# Reshaping a minibinder's interface with RsfS

The target is RsfS from Gammaproteobacteria, a ribosomal silencing factor that keeps the bacterial ribosome's subunits from joining.

Target sequence: MKDIIVAAIEDAKGNDITVIDVQHLTQVTDYMIIVSGTSNRHIQTIAETAYLQAAKHGIEKLGIEGLGKSEWVVVDFADVVLHVMSPPAREHYNIECLWDISQTSAENSTED

Starting minibinder, 84 residues: SPPFALTALRLARRAAPKSRRLYRLLKDMGREAEEHPEISAEEILRRNARELNRLVGRVFGLQVVGVAELGDGSLVFFMIPARN

Folding the sequences together gives this model.
Amino acid sequence: MKDIIVAAIEDAKGNDITVIDVQHLTQVTDYMIIVSGTSNRHIQTIAETAYLQAAKHGIEKLGIEGLGKSEWVVVDFADVVLHVMSPPAREHYNIECLWDISQTSAENSTED
Amino acid sequence: SPPFALTALRLARRAAPKSRRLYRLLKDMGREAEEHPEISAEEILRRNARELNRLVGRVFGLQVVGVAELGDGSLVFFMIPARN
Repeated sequence: MKDIIVAAIEDAKGNDITVIDVQHLTQVTDYMIIVSGTSNRHIQTIAETAYLQAAKHGIEKLGIEGLGKSEWVVVDFADVVLHVMSPPAREHYNIECLWDISQTSAENSTED
Repeated sequence: SPPFALTALRLARRAAPKSRRLYRLLKDMGREAEEHPEISAEEILRRNARELNRLVGRVFGLQVVGVAELGDGSLVFFMIPARN
């Protein structure tokens, strides 16, 4: 499943593909894949190519969110979760979302 | 390591067979985001963080450390393994 989705996003000219094995973190999914698109249309094309090519291999998506609103699209393939993002969105959310919002700990206040 | 990230709706679908309370909480947070665009995703998480993290920790072994909103109003949670 993972390799089919990676091949599809490569065919759509996705940038900076990262594949993360999350099986040791949780049973929610097996892999998280992050890829960058260069424009709103490119992001949509990457996401659509992914789920259309996966369907040719008998892999139906469980859901898709953010499509048509195009800075960030999430495609859920059950055992794989695909994130298609603009580079600014990818950079903004990577580190700043590691902390628990209910925490007031100084750990995050010392990072710039 | 980067956090695991998933939308509230996709997490709710996985929660449904395991915890009715977590399913309802995730659906209610998603509904609040849709019905009240004036309330930030961060505020919705802040209001629910204690209960959400208790349930997500118990059901999935994760804790929520951040949130974002997609262009269609969907919430995305950023999660790391729960502490023991």

The site spans the target's strands, neighboring loops and helical residues such as Tyr93. It offers a largely nonpolar patch around Val22, Leu25, Val28 and Met32, an aromatic surface at Trp72 and Tyr93, and negative charges at Glu65 and Asp76.

Each round makes one swap in the working design, the best binder so far, and is judged against it. All structures and binding outcomes here come from computation, not measurement.

## Round 1: Ala68→Glu

Ala68→Glu, in the binder's second strand, is computed to be unfavorable. Alanine rests against target Trp72 and Tyr93, whereas glutamate hydrogen-bonds to Tyr93 but loses Trp72. The new bond probably does not repay the cost of placing a charge against this aromatic surface. Ala68 stays.

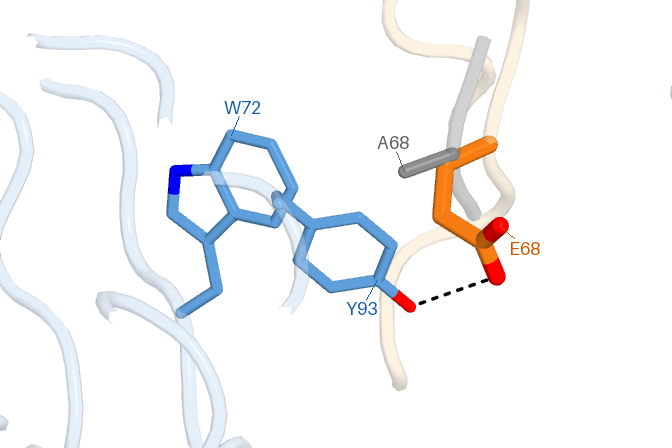
Ala68→Glu beside target Trp72 and Tyr93, with the old side chain gray, the new one orange and target residues blue. Dashes in these pictures mark polar contacts in a single prediction; only those that persist from model to model count as bonds in the text.

## Round 2: Phe4→Ile

With Phe4→Ile, in the first strand, the modelled interface improves. Phenylalanine lies against target Thr26, Val28 and Thr29. Isoleucine keeps Thr26 and trades the others for Val22 and Met32, suggesting that its compact, branched shape fits this nonpolar patch better. Although binder Pro3 loses touch with target Leu98, Ile4 enters the working design.

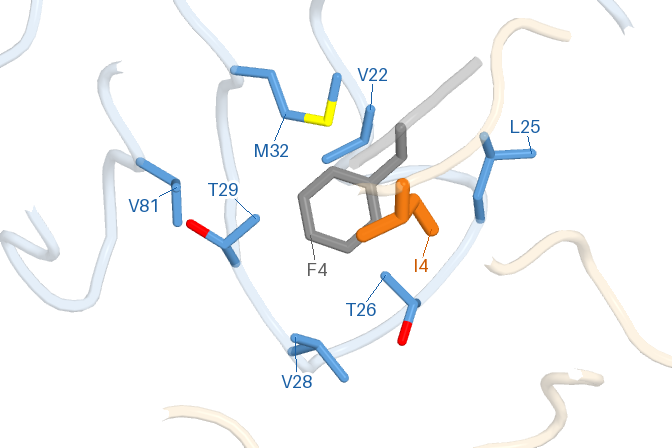
Phe4→Ile among target Val22, Thr26, Val28, Thr29 and Met32.

## Round 3: Ile4→Leu

Ile4→Leu is predicted to impair binding severely. Leucine still meets target Val22 and Thr26 but misses Met32, and binder Arg10 switches its salt bridge from target Glu65 to Asp76. Leucine and isoleucine are isomers, so the likely issue is shape: branching next to the backbone suits strands and may aim the side chain toward Met32. Ile4 is kept.

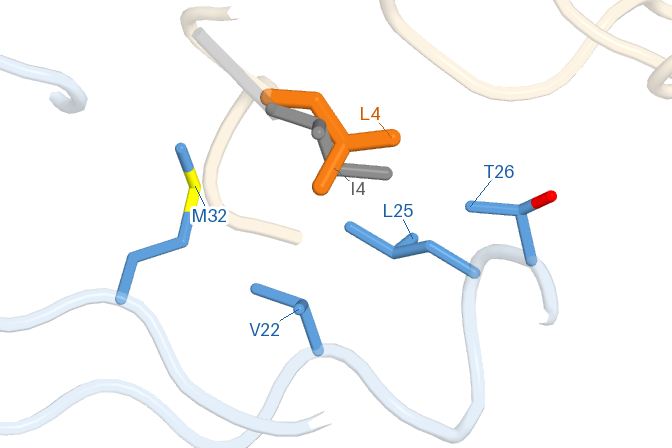
Ile4→Leu with target Val22, Leu25, Thr26 and Met32.

## Round 4: Leu70→Phe

After Leu70→Phe, in the second strand, the modelled interface deteriorates sharply. The ring retains leucine's contacts with target Glu65, Gly66 and Trp72 and adds Val74. However, the binder shifts on the target, and its Asp72 loses a hydrogen bond to the Gly66 backbone. The extra bulk apparently cannot fit without disturbing its neighbors, and Leu70 remains.

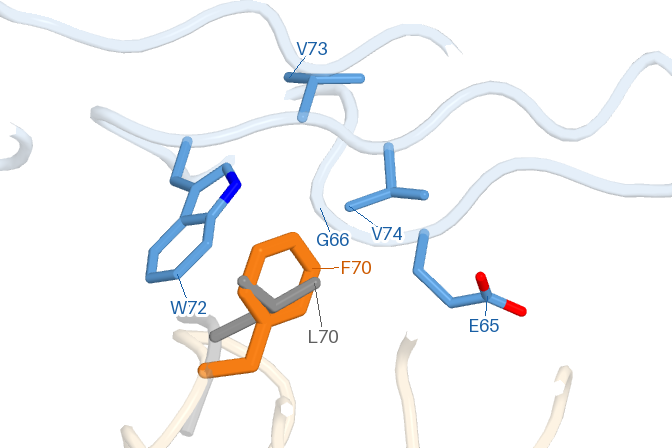
Leu70→Phe near target Glu65, Gly66, Trp72 and Val74.

## Round 5: Leu9→Ala

Leu9→Ala, in the first helix, is computed to be strongly unfavorable. Leucine only grazes target Glu65 and alanine sits against it, so the local contacts do not explain the loss. The effect may be indirect: binder Arg10 gives up contacts along target Leu62, Gly63 and Glu65 and engages Val28 and Asp76. The swap is dropped.

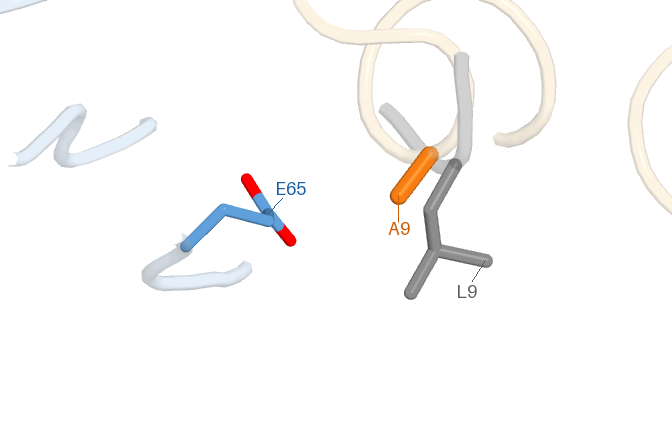
Leu9→Ala next to target Glu65.

## Round 6: Arg10→Ala

Arg10→Ala, in the same helix, is predicted to improve binding greatly. Arginine forms a salt bridge with target Glu65 and a hydrogen bond to the target's Leu62 backbone, while alanine simply rests on Asp76. Elsewhere, binder Pro3, Leu6 and Arg13 gain contact with target Leu98, Val28 and Leu62, respectively.

A small residue here may let the surrounding interface settle, so even a well-connected side chain can be a liability. Ala10 joins Ile4 in the working design.

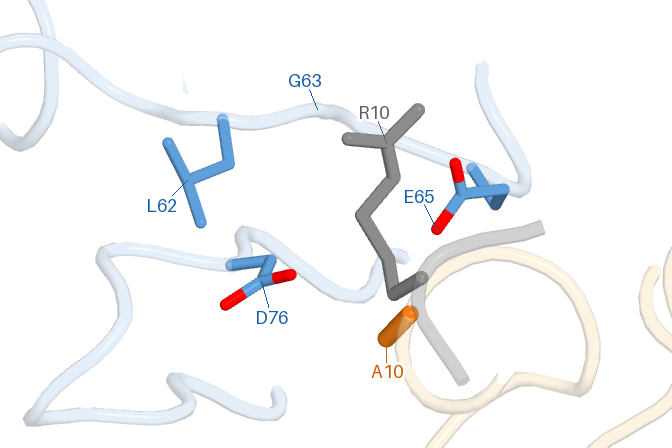
Arg10→Ala with target Leu62, Gly63, Glu65 and Asp76.

## Round 7: Arg14→Phe

With Arg14→Phe, a helical turn further on, the modelled interface deteriorates badly. Arginine pairs with target Asp76 and hydrogen-bonds to the backbone of Val28 and Ala78. Phenylalanine touches Val28 and Ala78 but has neither the charge nor the hydrogen-bond donors, which probably explains the loss. Arg14 stays.

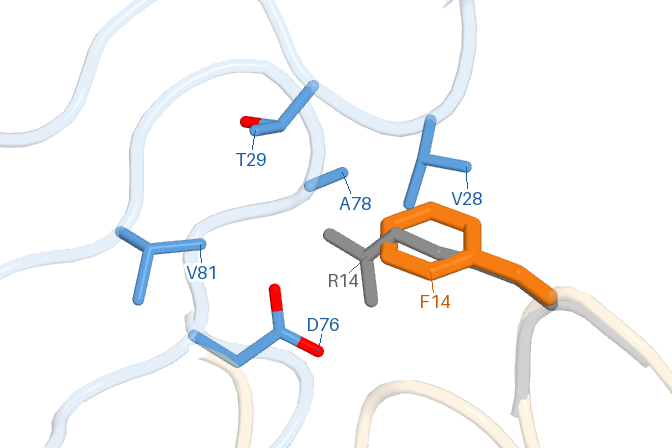
Arg14→Phe beside target Val28, Asp76 and Ala78.

## Round 8: Glu69→Gln

Glu69→Gln, in the second strand, leaves predicted binding about the same. Glutamate only brushes target Tyr93, and glutamine makes no lasting contact. Binder Pro2 picks up target Glu96 without evident benefit. The charge at position 69 seems to matter little, and Glu69 is retained.

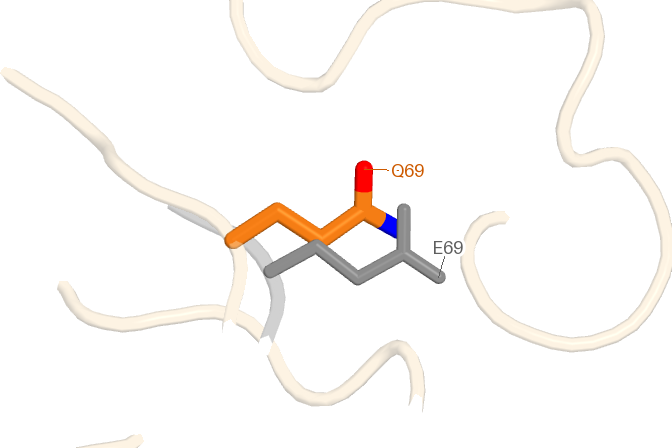
Glu69→Gln, with no target residue near enough to draw.

## Round 9: Ser74→Lys

Ser74→Lys, in the third strand, is computed to be roughly neutral. Both residues lie against target Glu65, but lysine forms no salt bridge with it. Opposite charges placed near each other do not necessarily pair. The working design keeps Ser74.

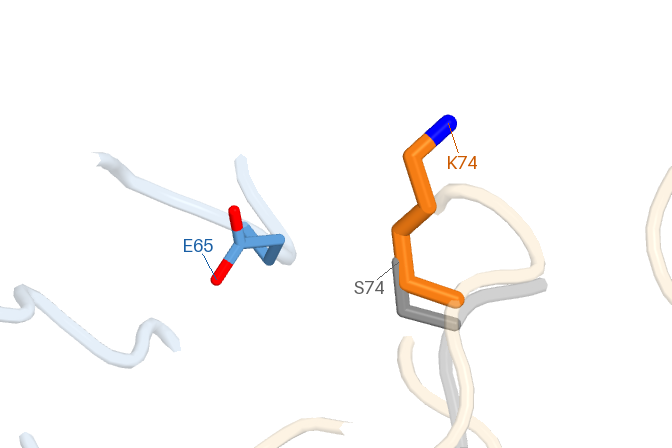
Ser74→Lys alongside target Glu65.

## Round 10: Ala5→Pro

Ala5→Pro, in the first strand, is predicted to impair binding. The backbone hydrogen bond to target His83 survives, and proline adds packing against Met32, His83 and Ile95. Yet binder Pro2, Ile4 and Phe78 lose target Ile20, Val22 and Ile95, respectively. Proline's rigid ring may distort the strand enough to outweigh its local gains. Ala5 remains.

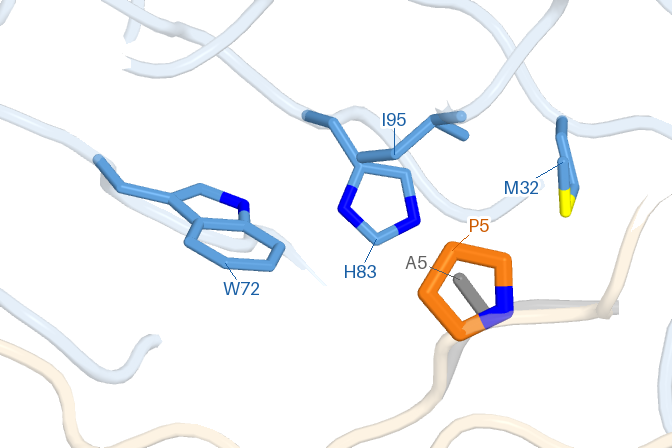
Ala5→Pro among target Met32, Trp72, His83 and Ile95.

## Round 11: Ala10→Tyr

Ala10→Tyr is computed to be highly unfavorable. Tyrosine keeps alanine's contact with target Asp76, reaches Val81 and hydrogen-bonds to the backbone of Val28 and Ala78. Meanwhile, binder Arg13 loses its salt bridge to target Glu65, and binder Pro3 parts from target Leu98. As with arginine, a large residue here seems to make contacts at the expense of others. Ala10 is kept.

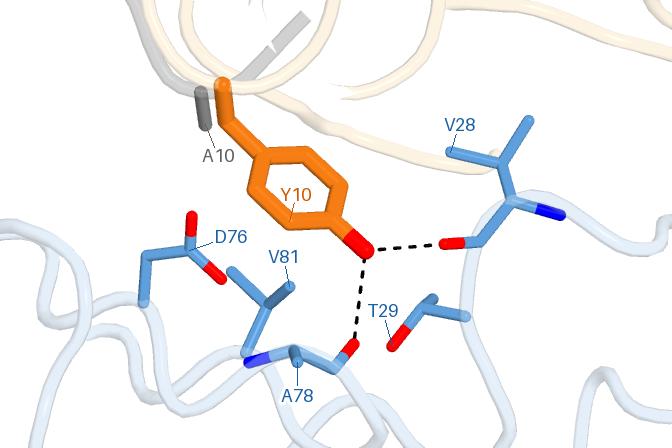
Ala10→Tyr near target Val28, Asp76, Ala78 and Val81.

## Round 12: Ser1→Tyr

Following Ser1→Tyr, at the binder's amino terminus, the modelled interface deteriorates. Serine and tyrosine both touch target Leu25, and the contacts offer no explanation for the difference. Ser1 stays.

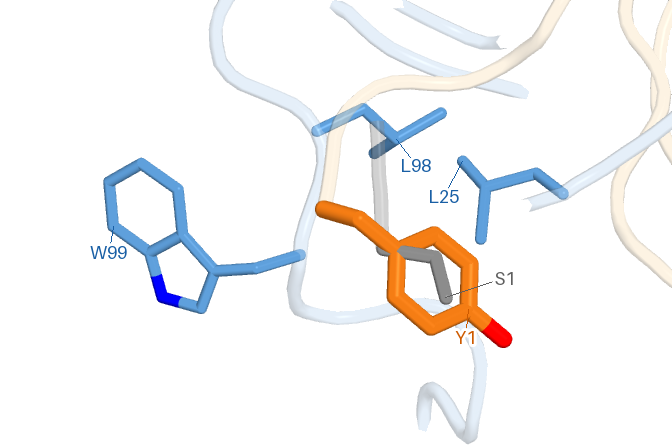
Ser1→Tyr with target Leu25, Leu98 and Trp99.

## Round 13: Leu9→His

Leu9→His has little effect on predicted binding. Histidine lies against target Glu65, as leucine now does. Set beside round 5, this could mean that size matters more than hydrophobicity here, though alanine was tested with binder Arg10 still present. Leu9 is carried forward.

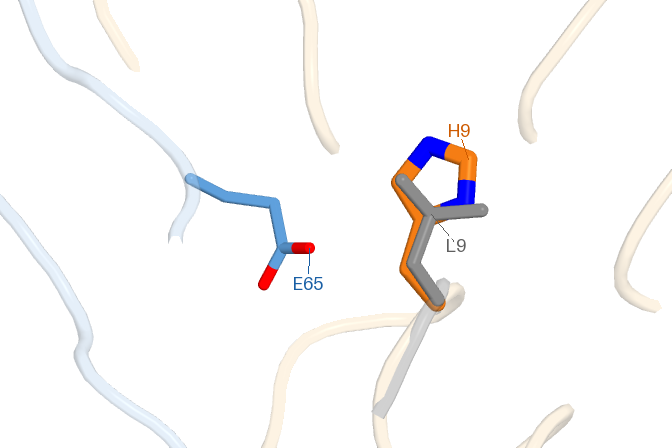
Leu9→His beside target Glu65.

## Round 14: Glu69→Met

With Glu69→Met, the modelled interface is essentially unchanged. Glutamate's faint touch on target Tyr93 disappears, and methionine, like glutamine, finds no stable partner. Charged, polar and nonpolar residues fare alike, suggesting a position peripheral to the interface. Glu69 remains.

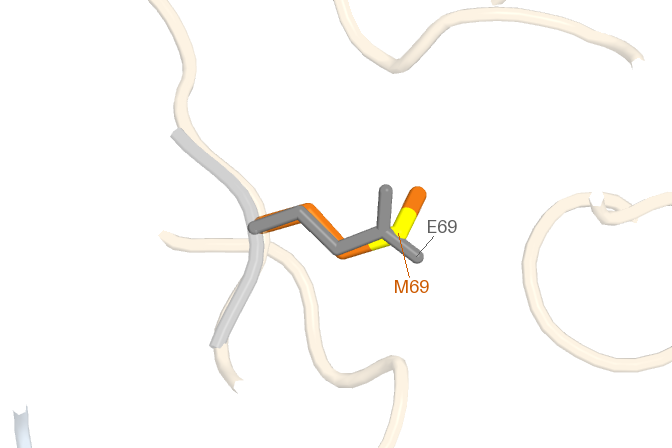
Glu69→Met, with no target residue within drawing range.

## Round 15: Arg13→Gly

Arg13→Gly, in the first helix, is predicted to impair binding greatly. Arginine forms salt bridges with target Glu65 and Asp76, lies along target Leu62 and Gly63, and hydrogen-bonds to that leucine's backbone. Glycine loses all of this, and its flexibility may also loosen the helix. The working design keeps Arg13.

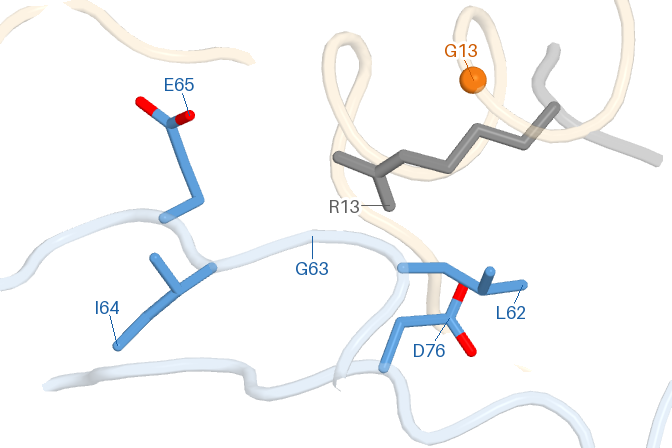
Arg13→Gly with target Leu62, Gly63, Glu65 and Asp76.

## Round 16: Ala5→Ser

Ala5→Ser is computed to make little difference. The backbone hydrogen bond to target His83 persists, while binder Pro2 gains target Glu96 and binder Leu6 loses target Val81. Because this position interacts through its backbone, either small side chain seems to serve. Ala5 is retained.

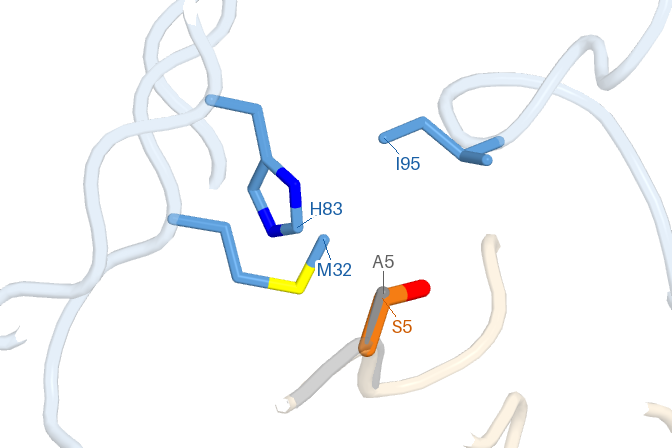
Ala5→Ser near target Met32, His83 and Ile95.

## The resulting design

The best design overall carries Phe4→Ile and Arg10→Ala. It is predicted to bind far better than the starting binder, and its interface is modelled with confidence.

Final sequence: SPPIALTALALARRAAPKSRRLYRLLKDMGREAEEHPEISAEEILRRNARELNRLVGRVFGLQVVGVAELGDGSLVFFMIPARN

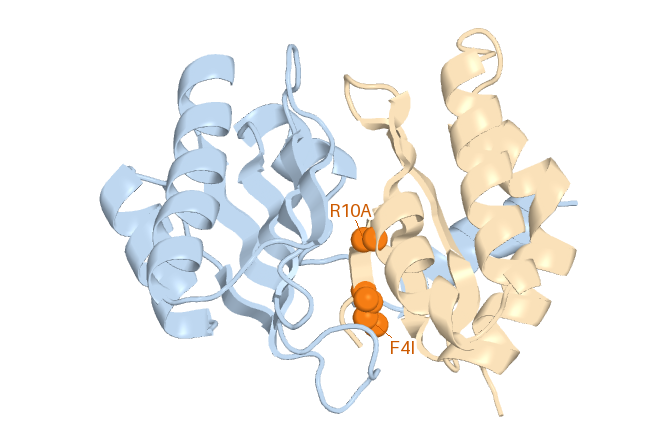
The final complex, with the target pale blue, the binder pale orange and the changed side chains, Ile4 and Ala10, as orange spheres.

## What RsfS wants from a binder

The predictions favor arginines at binder positions 13 and 14, which between them pair with target Glu65 and Asp76 and hydrogen-bond to the target backbone. Beside them, position 10 does best with a small alanine.

For the target's nonpolar patch, the models prefer isoleucine at binder position 4, followed by alanine or serine at 5 with a backbone bond to target His83. Against the aromatic surface, they favor binder Ala68 and Leu70. Position 9 accepts leucine or histidine, and positions 69 and 74 tolerate the swaps tried.

The predictions argue against bulk at 10, aromatic rings at 1, 14 and 70, leucine at 4, proline at 5, glycine at 13, glutamate at 68 and, at least alongside Arg10, alanine at 9. Several of these add contacts locally while costing others elsewhere, so each swap is best judged across the whole modelled interface.